The target is a DUF306 domain-containing protein from Altererythrobacter sp. Root672. The site is mostly beta strand, made up of target residues Asn66 to Thr68, Arg75 to Gln79 and Lys95 to Ser100, along with Met101 in the adjoining loop.

Target sequence: MLPAVALSLAASLSACATSSSSEGGGPALTGTEWHLDHFESSDDSIGTIRPKPDEVYTLTLNPDGNITMQLSCNRGGGQWTSADYRKDRGSIELKMGFSSMAACPPGNFDNLTMRLPNVRTFVIQDGKLHLNLMMDAGNYVWRPK

The starting design is a 63-residue minibinder: QIEVFVLDDDGIEFRLDGDRYSLYRDGDNYLLVDDDGEVLIVQADFFDSLADLVEIIRRSRAR

Backbone model:
Amino acid sequence: MLPAVALSLAASLSACATSSSSEGGGPALTGTEWHLDHFESSDDSIGTIRPKPDEVYTLTLNPDGNITMQLSCNRGGGQWTSADYRKDRGSIELKMGFSSMAACPPGNFDNLTMRLPNVRTFVIQDGKLHLNLMMDAGNYVWRPK
Amino acid sequence: QIEVFVLDDDGIEFRLDGDRYSLYRDGDNYLLVDDDGEVLIVQADFFDSLADLVEIIRRSRAR
Repeated sequence: MLPAVALSLAASLSACATSSSSEGGGPALTGTEWHLDHFESSDDSIGTIRPKPDEVYTLTLNPDGNITMQLSCNRGGGQWTSADYRKDRGSIELKMGFSSMAACPPGNFDNLTMRLPNVRTFVIQDGKLHLNLMMDAGNYVWRPK
Repeated sequence: QIEVFVLDDDGIEFRLDGDRYSLYRDGDNYLLVDDDGEVLIVQADFFDSLADLVEIIRRSRAR
């Protein structure tokens, strides 16, 4: 009738606070709403360009081949294709098709839709999408929403 | 749906789902203007038919 103090703290403390991983290397290329994080230029004198705090650029590659975009205060769309069967890298071609014409404040990425057709490859790495420009000019880095 | 559709050789005015649209050619683009004066730029090589244009309008209005 004695309540033994069963202090059995054989707690192996796994301090793995965040084995957060979903399997398989993060978000899919398609169906993910990608938010522009920065542009990384291959020219070191240019370096890294980031959206201003009030600029939002998003890109969704729909499985049907359509592109949906937020372009600061505008919206847009287009079409994309890829010949690569691997989900985390491959070729990609982007074609801009339409956009609205609201007068947004000047931003750091006002030329985005003119540059995206020059993307040739993608890599998804560490949960981020890298869209790489031709001629090693740089890459656009996107985070999932 | 398209309720009333007037298409001439320039394709300049039509109605879709009760809304009126005007289409203007501007170089390599079309400007699509609705009754509220909102403008959509559409690259001319991005569509080949009225059905394509209707789909572009619907994509641009989806929320």

All structures here are predicted, and every binding outcome is computed from them, with nothing measured. In the starting model, the binder's fifth strand (Val39 to Gln43) pairs through backbone hydrogen bonds with target Gly97 to Met101, while the following loop and helix close around target Phe98. Each mutant is compared with the baseline, meaning the best design so far.

## F46Y

F46Y leaves predicted affinity about the same, so the baseline stays. Binder Phe46, in the loop after the pairing strand, lies against target Gly78, Lys95, Gly97 and Phe98. Tyrosine adds a hydrogen bond to the Gly78 backbone but loses the Lys95 contact, and binder Arg59 loses its hydrogen bond to target Asn66. The gain and losses may cancel.

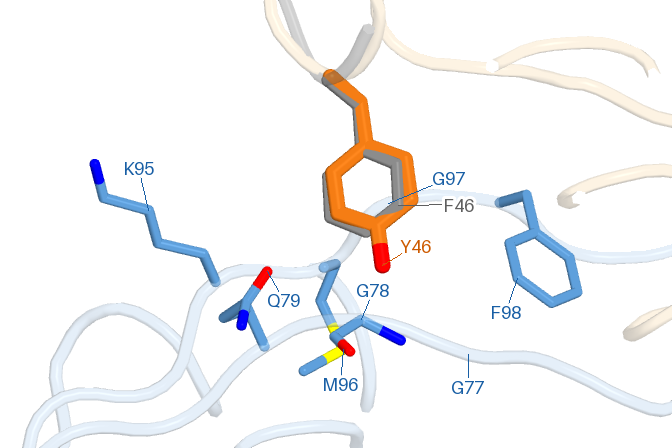
F46Y near target Gly78, Lys95, Gly97 and Phe98, with the old side chain in gray, the new one in orange and target residues in blue. In every panel, a dashed line is a polar contact in that particular model; a bond that most other predictions lack is treated as absent in the text.

## V39K

With V39K, predicted binding is essentially unchanged, and valine stays. Both residues make a backbone hydrogen bond from the pairing strand to target Met101 and rest against it. Lysine's long hydrocarbon stem can probably stand in for valine.

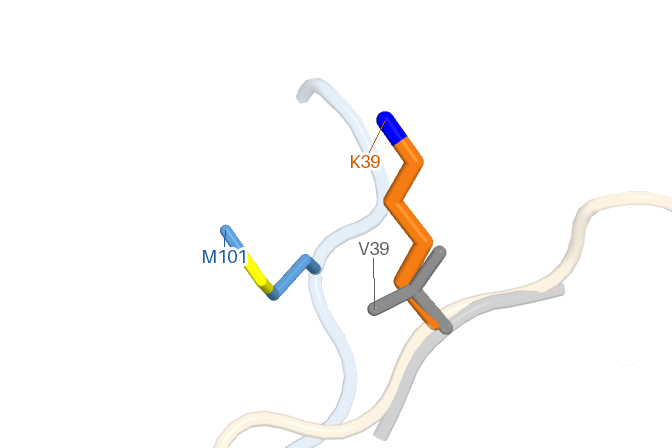
V39K beside target Met101.

## L31W

The L31W mutant is a far poorer predicted binder. Leu31, on the binder's fourth strand, only grazes target Met101, and the mutant cannot be placed reliably on the target, so there are no new contacts to compare. The bulky indole might disturb the sheet that supports the pairing strand.

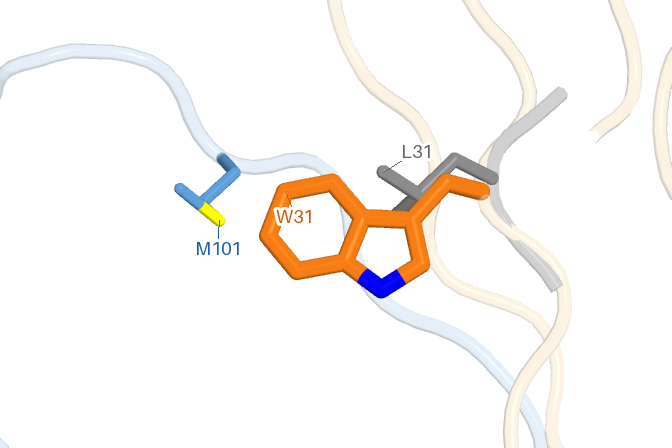
L31W with target Met101.

## V42A

Predicted affinity is much lower with V42A. Binder Val42 reaches from the pairing strand to target Phe98, and with alanine the model finds no dependable binding mode. Removing two methyl groups probably takes away packing needed for the interface, the binder's own fold, or both.

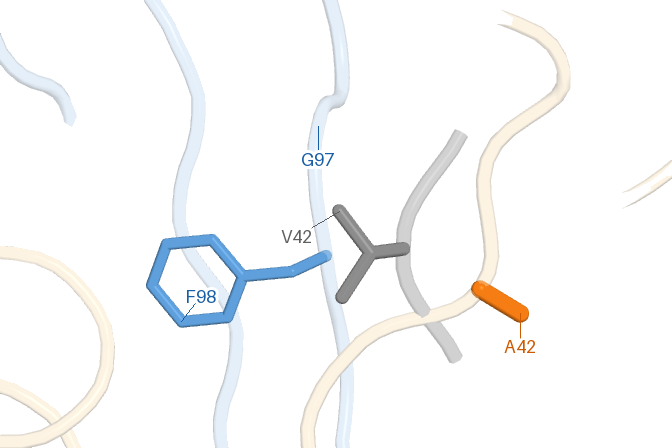
V42A laid onto the earlier design's pose, with target Gly97 and Phe98.

## I56A

I56A gives a poorer predicted binder. Ile56, in the binder's helix, presses against target Phe98, whereas alanine hardly reaches Phe98 or Asn66. Salt bridges appear elsewhere with target Arg75 and Asp64, but hydrogen bonds to target Met96 and Asn66 go, as does packing on Met101. The new polar contacts apparently cannot make up for the losses.

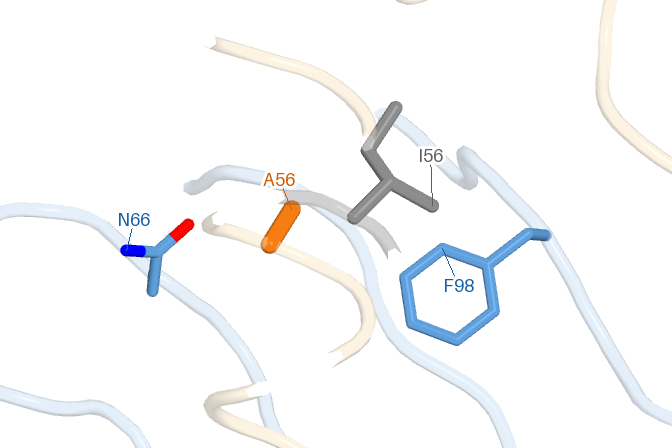
I56A near target Asn66 and Phe98.

## I41R

The I41R mutant is a better predicted binder and becomes the baseline. Binder Ile41, midway along the pairing strand, bonds backbone to backbone with target Ser99 and lies against Met101. Arginine keeps both contacts and adds another hydrogen bond to Ser99. A long stem with a polar tip seems well suited to a surface where methionine and serine sit side by side.

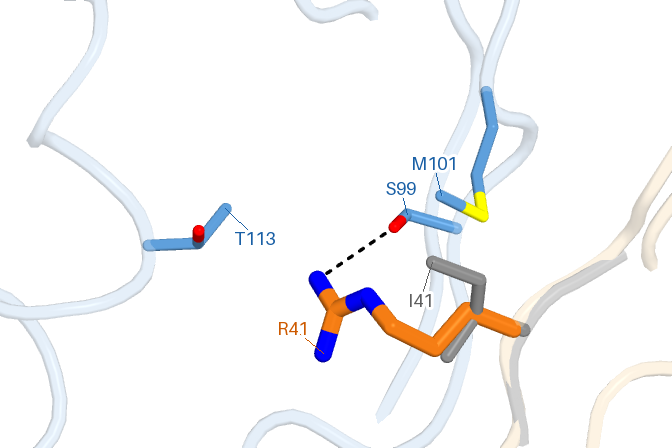
I41R with target Ser99, Met101 and Thr113.

## R59H

R59H lowers predicted affinity. From the helix, binder Arg59 contacts target Asn66 and Phe98 and hydrogen bonds to Asn66 and the backbones of Ile67 and Gly78. Histidine keeps the packing and the Ile67 bond and gains one to target Thr68, but loses the Asn66 and Gly78 bonds. Binder Val42 also comes off Phe98. Arginine's reach and multiple donors likely span these strands better.

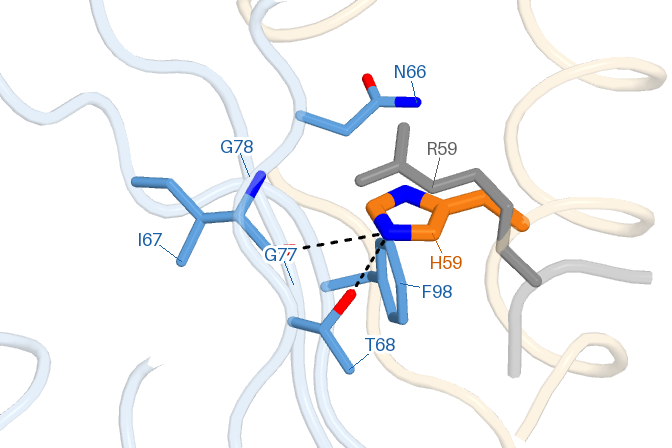
R59H among target Asn66, Ile67, Thr68, Gly78 and Phe98.

## S60D

Predicted affinity is higher with S60D, which joins I41R in the baseline. Binder Ser60, late in the helix, touches target Phe98 and hydrogen bonds through its backbone to target Arg75. Aspartate instead lies against Arg75 and forms a salt bridge with it, the likely source of the gain. Binder Arg63 also settles against Arg75 and bonds to the backbone of target Gly76.

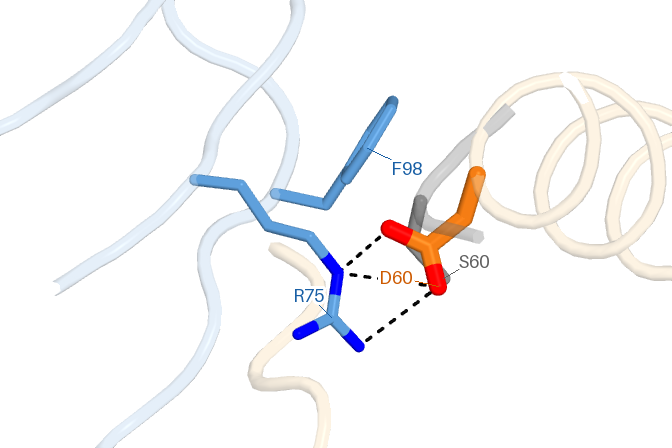
S60D beside target Arg75 and Phe98.

## I56V

The I56V mutant is a poorer predicted binder. Valine still touches target Phe98 from the helix, so the contacts alone don't explain the drop. Since alanine also loses ground here, the position seems to need isoleucine's full volume.

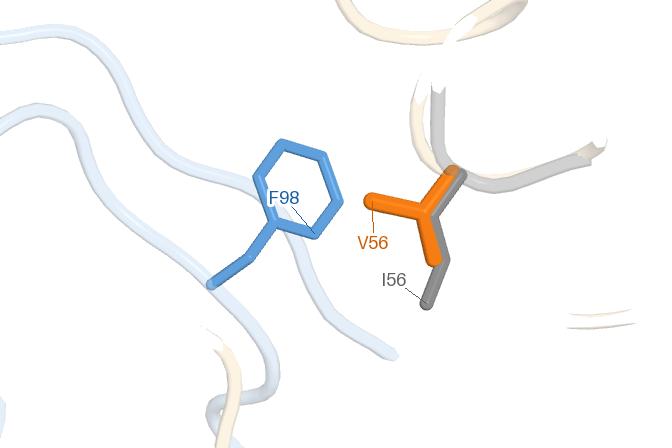
I56V next to target Phe98.

## V42I

V42I makes no real difference to predicted affinity and is not kept. Either side chain meets target Phe98 from the pairing strand. Together with V42A, this suggests that the position needs at least valine's bulk and can accommodate one more carbon.

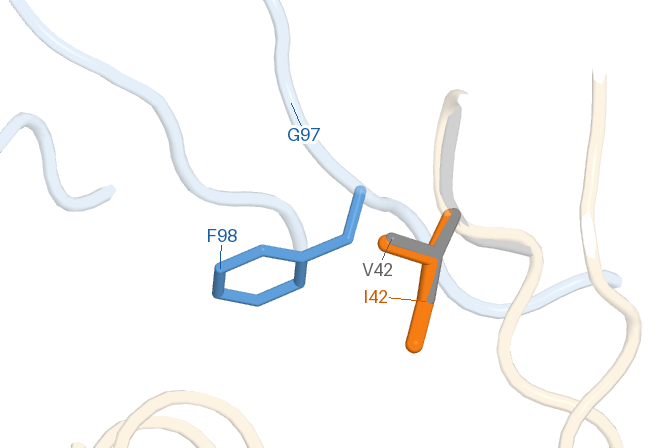
V42I with target Gly97 and Phe98.

## L40F

With L40F, predicted affinity is far lower. Binder Leu40, on the pairing strand, contacts target Phe98, Ser99 and Ser100, and so does phenylalanine. Around it, though, binder Val39 leaves target Met101, Val42 leaves Phe98, and Gln43 loses its hydrogen bond to the target Met96 backbone. Despite some new packing elsewhere, the larger ring probably wedges the strand out of its best fit.

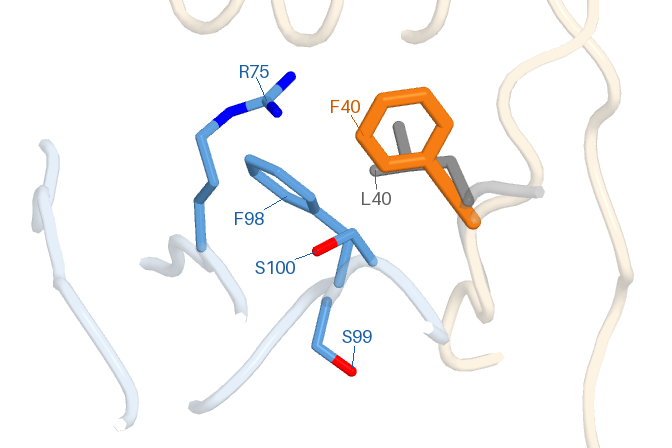
L40F among target Arg75, Phe98, Ser99 and Ser100.

## D19I

D19I comes out level with the baseline in predicted binding, so aspartate stays. Neither residue, on the binder's third strand, has a lasting contact with the target. Small shifts around binder Asp60 and Arg63 appear to have no net effect.

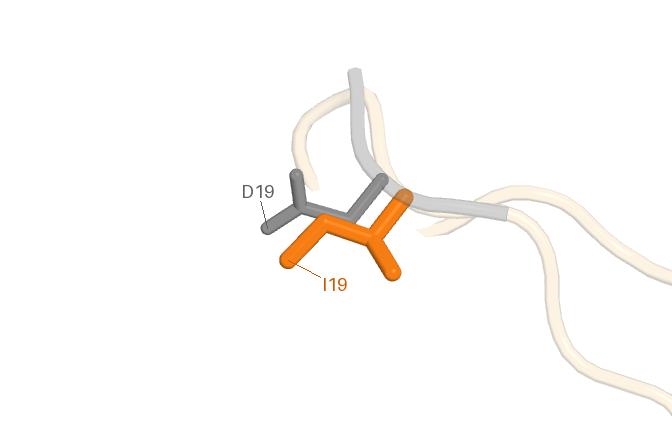
D19I, with no target residue close enough to draw.

## F46Y with Arg41 and Asp60

On the current baseline, F46Y again leaves predicted affinity about the same and is not kept. This time tyrosine retains all of the loop phenylalanine's packing and hydrogen bonds to target Gln79 and the Gly78 backbone, while binder Arg59 loses its bond to target Ile67. Extra hydrogen bonds need not help, perhaps because the hydroxyl gives up water to form them.

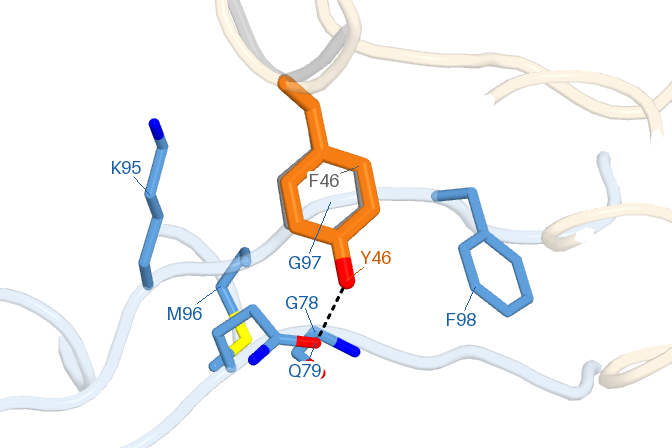
F46Y near target Gly78, Gln79, Lys95, Gly97 and Phe98.

## D60G

D60G produces a much poorer predicted binder. The salt bridge to target Arg75 is gone, and glycine only brushes Arg75 and Phe98. Binder Arg63 also loses its packing on Arg75 and its bond to target Gly76. Beyond removing the charge, glycine may loosen the end of the helix.

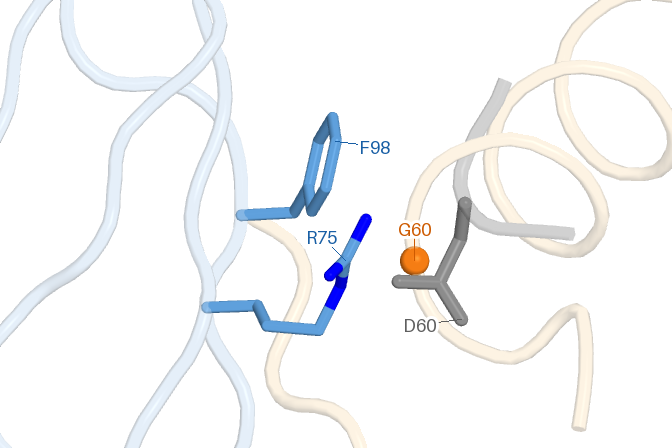
D60G beside target Arg75 and Phe98.

## V39W

Predicted affinity is lower for V39W. Tryptophan still touches target Met101 but lacks valine's backbone hydrogen bond to it. Farther along, binder Gln43 loses its bond to target Met96, and binder Phe46 comes away from target Phe98. As flexible lysine is tolerated here, the trouble is probably rigid bulk shifting the strand.

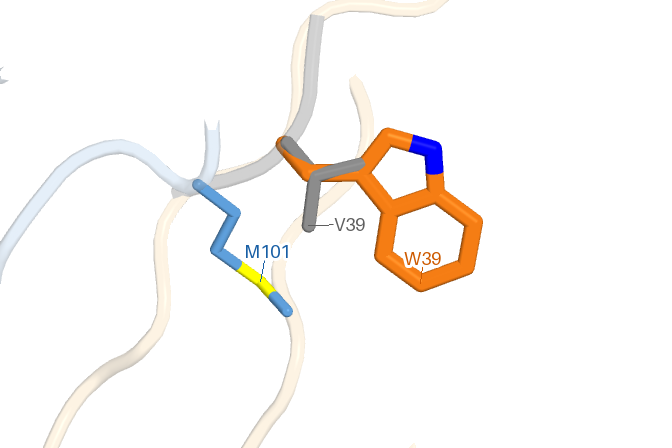
V39W next to target Met101.

## R63M

The R63M mutant is a better predicted binder and is carried forward. Arg63, the binder's last residue, hydrogen bonds to the backbones of target Met69 and Gly76, but it also holds a positive charge close to target Arg75. Methionine gives up those bonds and nestles against target Thr68, Arg75, Gly76 and Phe98. Relief of the repulsion and broader packing plausibly both contribute.

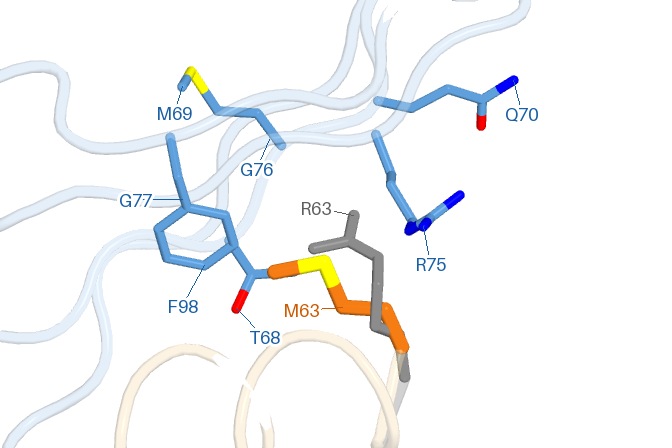
R63M among target Thr68, Met69, Arg75, Gly76 and Phe98.

## The final design

The best design carries I41R, S60D and R63M, and it is a far better predicted binder than the start, with a confidently modelled interface.

Final sequence: QIEVFVLDDDGIEFRLDGDRYSLYRDGDNYLLVDDDGEVLRVQADFFDSLADLVEIIRRDRAM

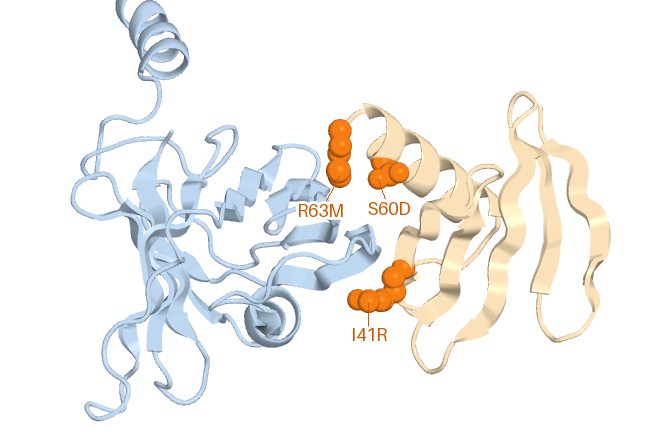
The whole final complex, with the target in pale blue, the binder in pale orange and the side chains that differ from the start as orange spheres.

The predictions favor a binder strand paired along target Gly97 to Ser99 and reaching Met101, with closely fitted hydrophobic side chains around target Phe98. On the binder, that means leucine at 40, valine or isoleucine at 42, phenylalanine or tyrosine at 46 and isoleucine at 56. Arginine is preferred over isoleucine at 41, although its extra hydrogen bond to target Ser99 is absent from the final model, so the reason is uncertain.

Toward the binder's C terminus, the predictions favor arginine at 59 to bond with target Asn66 and the nearby backbone, aspartate at 60 to pair with target Arg75, and uncharged methionine at 63. They disfavor shrinking 42 or 56, large aromatics at 31, 39 or 40, histidine at 59, glycine at 60, and a positive charge at 63 beside target Arg75.